# Nanobody variants against the repressor DmeR

The target is DmeR, a transcriptional repressor that senses Ni(II) and Co(II).

Target sequence: MSHTTLQKKKLVARVSRLKGQMEAVERALEAERPCGEILQLLASVRGALTGLTGEVLDDHLREHVLNAVDDAARAEAVEEISEVLRTYIR

Starting nanobody (VHH) sequence: EVQLVESGGGLVQPGGSLTLSCAASGFISSIADGAWYRQAPGKKRELVAGVYPFDITNYMDSVKGRFTISRDNAKNSVYLQMNSLRAEDTAVYYCAATFSDNFEDEYWGQGTLVTVSS

Co-folded model of the target and the binder:
Amino acid sequence: MSHTTLQKKKLVARVSRLKGQMEAVERALEAERPCGEILQLLASVRGALTGLTGEVLDDHLREHVLNAVDDAARAEAVEEISEVLRTYIR
Amino acid sequence: EVQLVESGGGLVQPGGSLTLSCAASGFISSIADGAWYRQAPGKKRELVAGVYPFDITNYMDSVKGRFTISRDNAKNSVYLQMNSLRAEDTAVYYCAATFSDNFEDEYWGQGTLVTVSS
């Protein structure tokens, strides 16, 4: 079994949790809970999404930079990560 | 450093009840989110129930009214009370949790087997 297959199952499980957290936000809104509670639930969602993003980036590094088939593939993967970082973190 | 350990699984007859426990160790803050997942042989892992800040809960449709998720932060534990068990509830049940000091990291237990046999 490849590393990519195992990592995809882990990532899908994290997505499943994030979906459940969003359902909790929806339920809180339907129940007209205080704004402060909604904001704290949203902070939890944001943290989970950040964690998922970090896992995807880590997976990309391991599969496409560390384990690249050749130096050209590795350089391309580094360029992809650099672009993501410029867009995502600043 | 943080570990989640599930317990309470076992063999039970249809209509019976089980309480699953998930205890967190090695932590320094309270549980923010807790969830129970299950996976039957040959099937995808599915979210059974979740408990979130302010004791907001959700449940998959097939377990509503039969299962109750709860959290006890004094014991750093998440529980799943399973009543009126059916054969289709047979699965390995997994606990997952996040902690209030770091929403980015998610922790999982190793699973506990529940078998409902007629």
């Amino acid at each position: 079994m490849s590393h990519t297959t195992l990592q995809k199952k882990k990532l899908v499980a994290r997505v499943s949790r994030l979906k459940g957290q969003m359902e909790a936000v929806e339920r809180a809104l339907e129940a007209e809970r205080p704004c402060g509670e909604i904001l704290q639930l949203l902070a939890s969602v944001r943290g989970a999404l950040t964690g998922l993003t970090g896992e995807v980036l880590d997976d990309h590094l391991r599969e496409h930079v560390l384990n690249a088939v050749d130096d050209a593939a590795r350089a391309e993967a580094v360029e992809e990560i650099s672009e993501v970082l410029r867009t995502y973190i600043r | 450093e943080v570990q989640l350990v599930e317990s309470g699984g076992g063999l039970v007859q249809p209509g019976g009840s089980l309480t699953l426990s998930c205890a967190a160790s090695g932590f320094i803050s309270s549980i923010a989110d807790g969830a129970w997942y299950r996976q039957a042989p040959g099937k995808k892992r599915e979210l059974v129930a979740g408990v979130y800040p302010f004791d907001i809960t959700n449940y998959m449709d097939s377990v509503k009214g039969r299962f109750t998720i709860s959290r006890d932060n004094a014991k750093n534990s998440v529980y799943l009370q399973m009543n009126s068990l059916r054969a289709e509830d047979t699965a390995v049940y997994y606990c997952a949790a996040t902690f209030s000091d770091n929403f980015e990291d998610e922790y999982w237990g190793q699973g506990t087997l529940v078998t409902v046999s007629s």

The site is almost entirely helical. One stretch of the target runs from A13 to A28 and carries the arginines R14, R17 and R27. A loop contributes R33, and a second helical stretch runs from E37 to G51. Numbering is sequential along each chain and follows no antibody scheme. All structures and binding outcomes here are computed predictions, with no experimental measurement behind them.

Each trial modifies the running best, which at first is the starting nanobody.

## Trial 1: F54Y

F54Y, in CDR2, comes out about level with the start in the prediction. Either ring rests against target E37 and Q40, and the added hydroxyl finds no partner. A backbone hydrogen bond to target R33 disappears, as does the salt bridge from binder E106 to target R14, with no evident net cost. F54 stays.

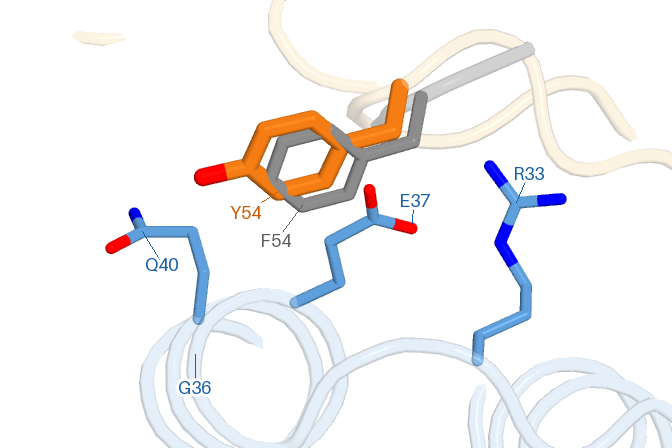
F54Y beside target R33, E37 and Q40, with the old side chain in gray, the new one in orange and target residues in blue. Each close-up shows one of several predicted models, with close polar atoms joined by dashes; only those that persist from model to model count as bonds in the text.

## Trial 2: T98S

T98S, in CDR3, is expected to enhance affinity and becomes the running best. Serine keeps the hydrogen bond to target R17 but gives up threonine's packing against it. The backbone of binder F103 gains a hydrogen bond to that arginine, while binder Y37 loses one and binder E106 loses its salt bridge to target R14. Removing a methyl group may let R17 settle better against CDR3.

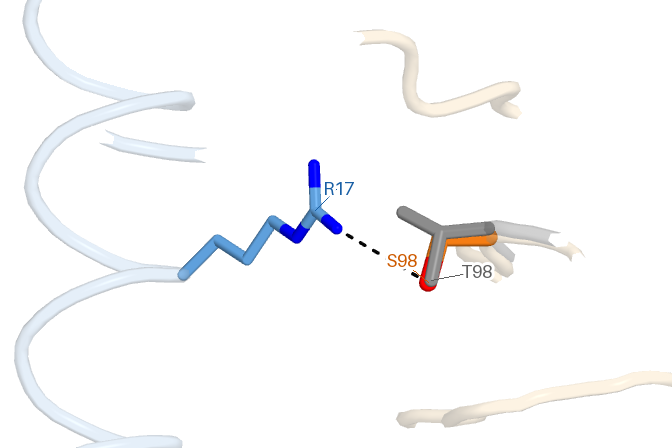
T98S next to target R17.

## Trial 3: S98D, F103A and E104H

Together, the CDR3 mutations S98D, F103A and E104H come out behind the running best in the prediction. D98 forms a salt bridge with target R17, and H104 preserves the glutamate's contacts. A103 gains a backbone hydrogen bond with target A48 but loses the one to R17, along with packing against A43 and S44. The new salt bridge evidently cannot carry the combination, though no single mutation can be blamed.

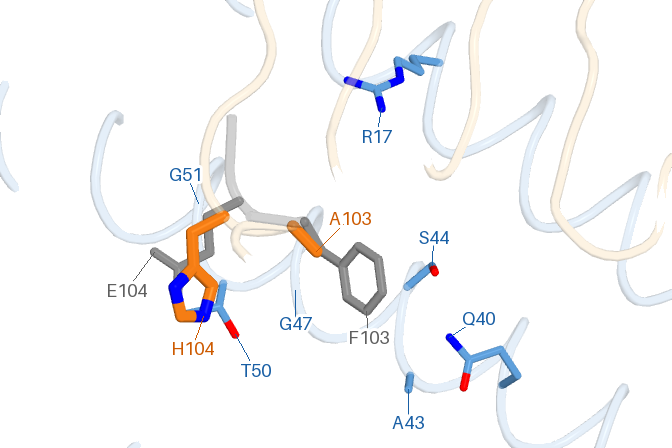
F103A and E104H among target R17, A43, S44, G47 and T50.

## Trial 4: S98R

S98R is expected to reduce affinity. Where serine hydrogen-bonds to target R17, the arginine variant has no reliably placed complex. A long, positive side chain probably both crowds and repels the target's arginine.

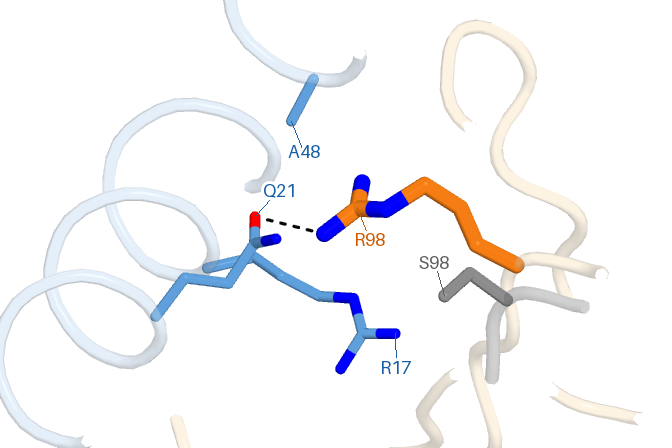
S98R with target R17, Q21 and A48.

## Trial 5: I56Q

In CDR2, I56Q comes out behind in the prediction. Isoleucine nestles among target A24, A28, R33 and L41, a largely nonpolar patch. The variant's binding mode is uncertain, but a polar amide would plausibly be a poor match for that surface.

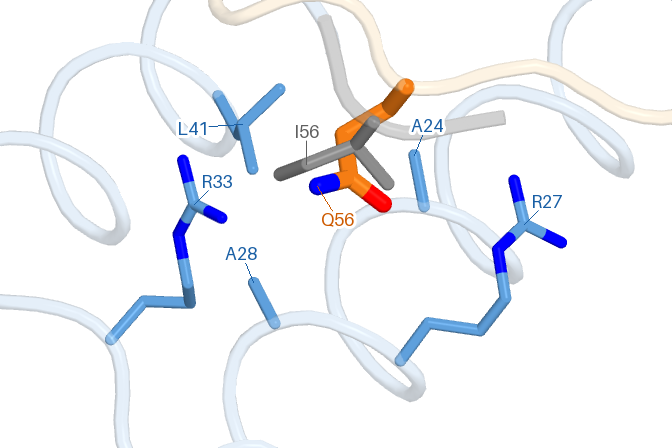
I56Q among target A24, A28, R33 and L41.

## Trial 6: F54W

F54W is expected to reduce affinity sharply. Phenylalanine lies against target E37 and Q40, whereas tryptophan yields no trustworthy arrangement of the two proteins. Since tyrosine is tolerated in trial 1, the likely difficulty is the breadth of the double ring.

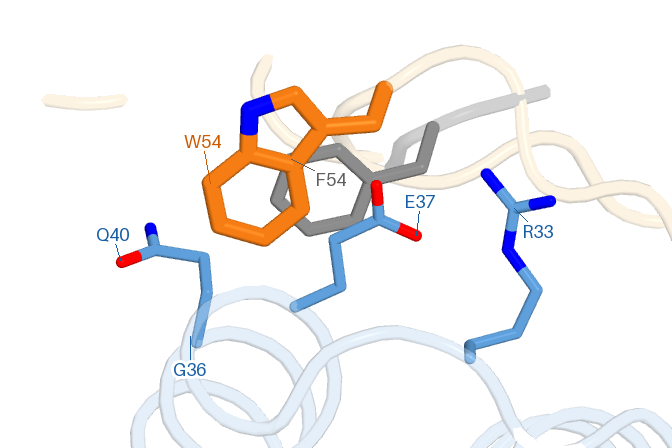
F54W near target R33, E37 and Q40.

## Trial 7: I56V

With I56V, the nanobody comes out far behind in the prediction and cannot be placed with confidence. Valine is nonpolar too, but one carbon smaller, and may fail to span the patch formed by target A24, A28, R33 and L41. Taken with I56Q, this suggests that both reach and nonpolar character matter.

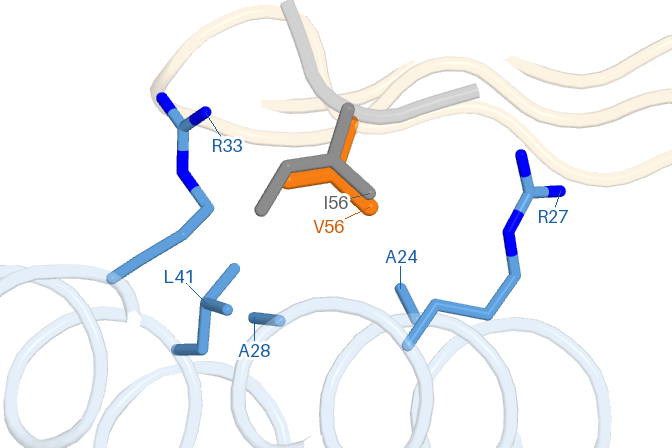
I56V with target A24, A28, R33 and L41.

## Trial 8: E104N

The CDR3 mutation E104N is expected to reduce affinity. Asparagine retains the backbone hydrogen bond to target R14 and the contact with T50, but no longer meets G47. Binder F103 also loses its backbone bond to target R17. A shorter, neutral side chain may support the loop less well.

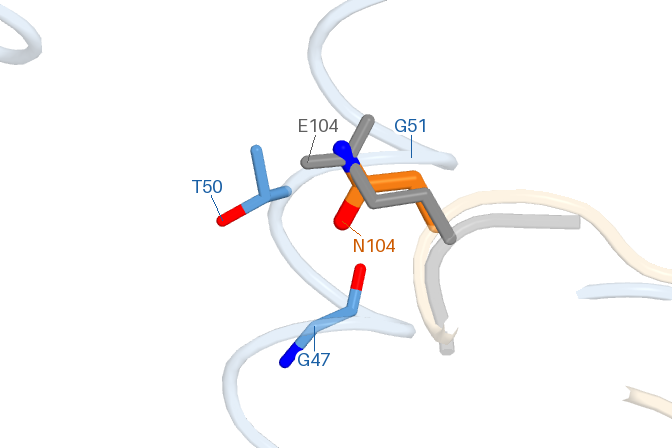
E104N beside target G47, T50 and G51.

## Trial 9: Y52E

Y52E, in CDR2, comes out far behind in the prediction. The tyrosine covers target G20, Q21 and A24 and hydrogen-bonds to the G20 backbone. Glycine leaves the helix surface exposed, which suits a flat ring. The glutamate variant has no dependable structure for the complex, perhaps because a flexible, charged side chain cannot replace that cover.

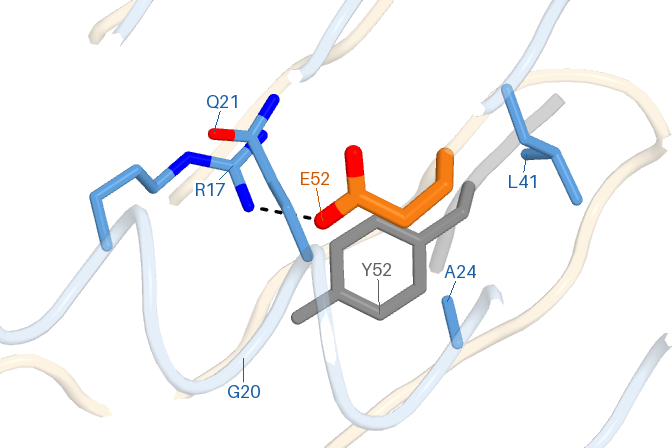
Y52E facing target G20, Q21 and A24.

## Trial 10: D33R, F103D and D105W

Combining D33R in CDR1 with F103D and D105W in CDR3 is expected to reduce affinity greatly. In the running best, binder D33 pairs with target R17 and hydrogen-bonds to Q21, binder D105 pairs with target R14, and binder F103 lies over target A43, S44 and G47. No convincing complex emerges for the variant. Removing both salt bridges is a plausible cause, but the mutations' effects cannot be separated.

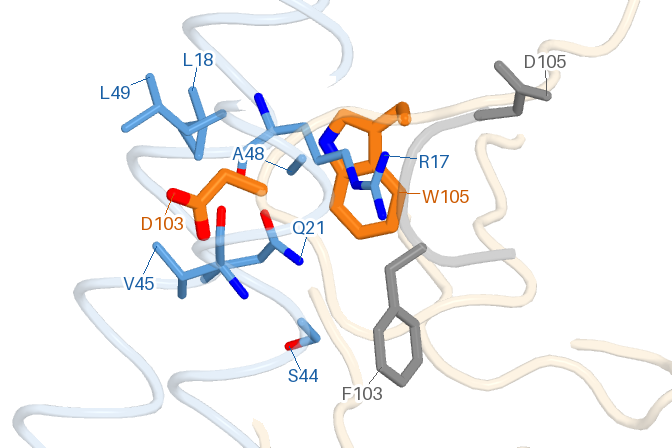
F103D and D105W, laid onto the earlier design's pose, near target R17, Q21, S44 and A48.

## Trial 11: E104S

E104S comes out behind in the prediction. The backbone hydrogen bond to target R14 survives, but packing against G47 and T50 is gone. As with asparagine, the side chain seems too short to lie along the second helical stretch.

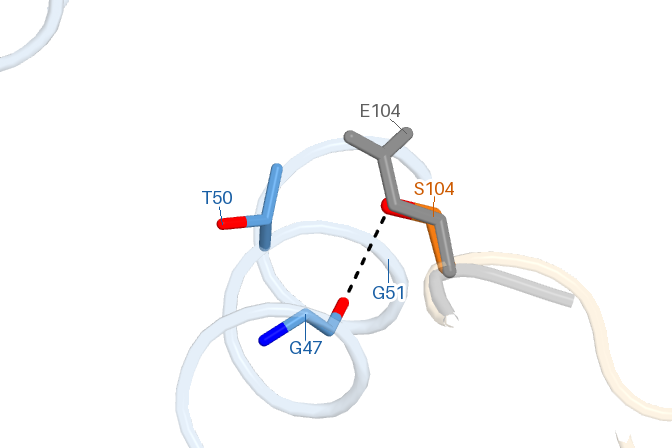
E104S near target G47, T50 and G51.

## Trial 12: T57E, S98A and F103Y

T57E in CDR2, with S98A and F103Y in CDR3, is expected to enhance affinity, and all three pass into the running best. Y103 keeps the phenylalanine's contacts and adds hydrogen bonds to target Q40 and, backbone to backbone, A48. E57 and A98 only graze target R27 and R17 respectively, losing their predecessors' hydrogen bonds, and binder D33 loses its bond to target Q21. The gains appear at position 103, but the credit belongs to the set.

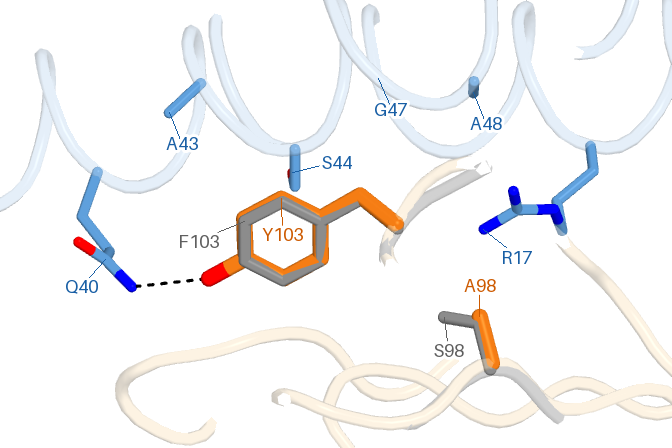
F103Y and S98A among target R17, Q40, S44 and A48.

## Trial 13: N58Q

Against the new running best, the CDR2 mutation N58Q comes out behind in the prediction. Asparagine hydrogen-bonds to both target E23 and the G20 backbone, while glutamine engages only E23. Binder Y103 also loses its bond to target Q40, although framework Y37 now touches target S16. The extra methylene probably carries the amide past the spot where it can serve both partners.

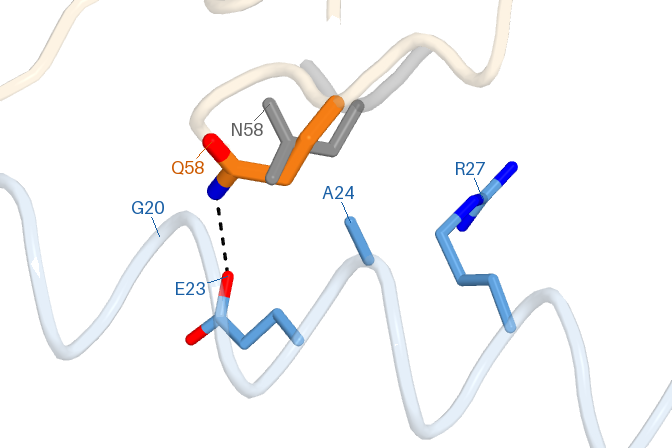
N58Q beside target G20, E23, A24 and R27.

## Trial 14: E57T, N58S and E104D

The set E57T, N58S and E104D is expected to reduce affinity. T57 regains its backbone hydrogen bond to target R27, and binder Y37 meets target S16. However, S58 touches target E23 without either of asparagine's hydrogen bonds, and D104 loses contact with target G47 and T50. Binder Y103 and E106 also let go of target A48 and R14, respectively. Shortening at 58 and 104 may be responsible, though neither is isolated here.

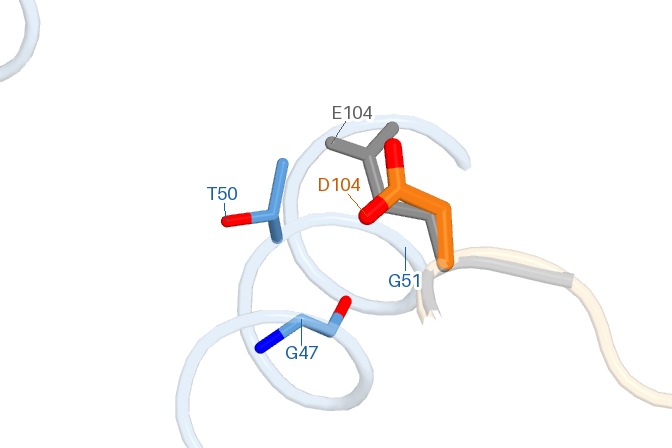
E104D with target G47, T50 and G51.

## Trial 15: Y52H

The Y52H variant comes out behind in the prediction. Histidine still rests on target Q21 and A24, but loses both the packing and the hydrogen bond at G20, presumably for lack of reach. Other contacts shift as well: binder D33 loses its salt bridge to target R17 and binder Y103 its bond to target A48, while binder E106 gains a salt bridge to target R14.

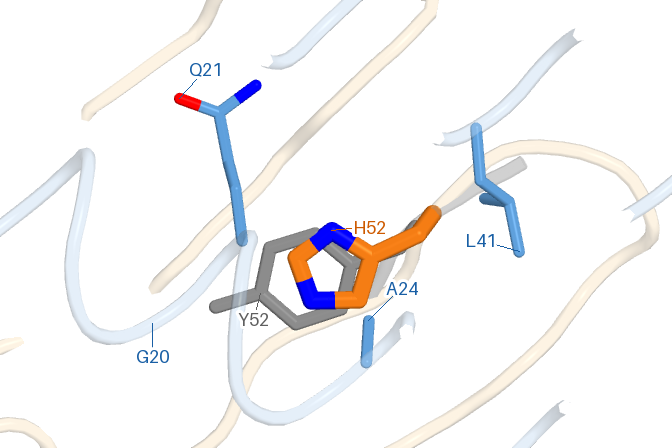
Y52H facing target G20, Q21, A24 and L41.

## Trial 16: Y52L

Y52L is expected to reduce affinity severely, and it leaves the nanobody's position unresolved. Leucine offers neither a flat ring nor a hydroxyl to the surface around target G20. Histidine preserves a defined complex where leucine and glutamate do not, which suggests that aromatic shape matters here.

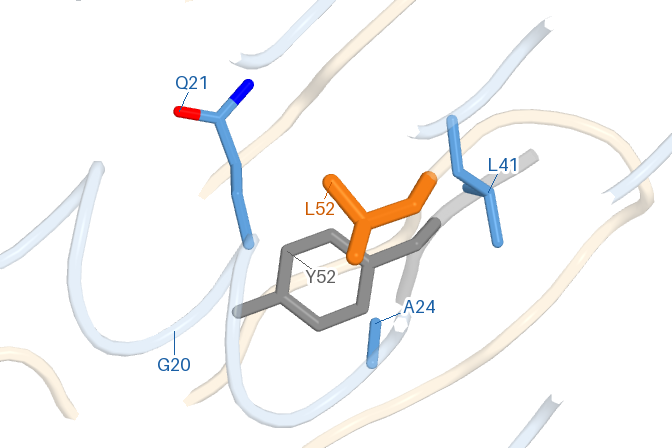
Y52L near target G20, Q21, A24 and L41.

## Trial 17: Y103L

Y103L comes out ahead in the prediction and becomes the running best. Leucine keeps the backbone hydrogen bond to target R17 but gives up tyrosine's contacts with Q40, A43, S44, G47 and A48. Binder D105 gains a salt bridge to target R14, while binder E106 loses its contact with that residue and its salt bridge to target R17. The loop may sit more favorably, but the contacts do not readily explain the gain.

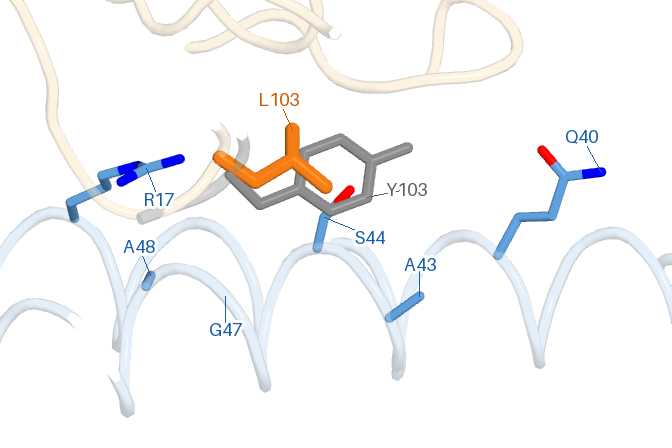
Y103L among target R17, Q40, A43, S44, G47 and A48.

## The design with T57E, T98A and F103L

The overall best is the trial 17 design, which differs from the start by T57E, T98A and F103L. It comes out far ahead of the start in the prediction, and its interface is modelled with moderate confidence.

Final sequence: EVQLVESGGGLVQPGGSLTLSCAASGFISSIADGAWYRQAPGKKRELVAGVYPFDIENYMDSVKGRFTISRDNAKNSVYLQMNSLRAEDTAVYYCAAAFSDNLEDEYWGQGTLVTVSS

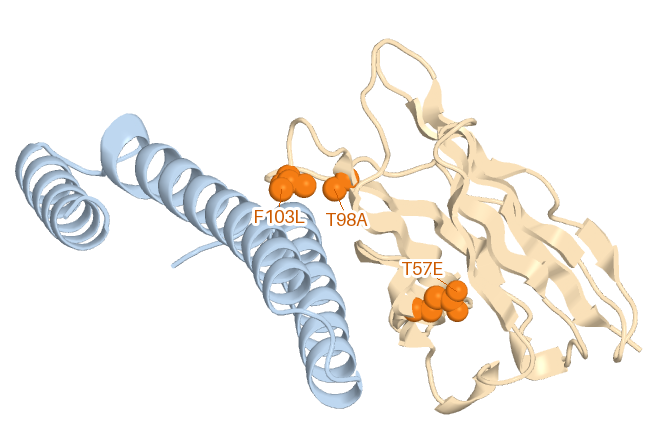
The whole final complex, with the target in pale blue, the binder in pale orange and the side chains that differ from the start as orange spheres.

## What DmeR wants from a binder

The predictions favor a closely fitted CDR2. Binder Y52 lays a ring and a hydrogen bond on the helix at target G20, P53 meets target L41, and F54 sets a single ring against target E37 and Q40, where tyrosine also serves. Binder I56 fills the nonpolar patch around target A24 and A28, and N58 has an amide of suitable length to reach the target backbone.

Around target R14 and R17, the favored design supplies acidic partners, binder D105 and D33 respectively, along with backbone hydrogen bonds from CDR3. Binder position 98 does best small, as serine or alanine, and position 104 as glutamate, which reaches target G47 and T50. At 103, leucine is preferred to tyrosine despite touching less of the target, so a longer contact list is no guarantee of better predicted affinity.

On the binder, the predictions argue against replacing Y52, enlarging F54 to tryptophan, making I56 smaller or polar, lengthening N58, shortening E104, or putting an arginine at 98 beside the target's R17.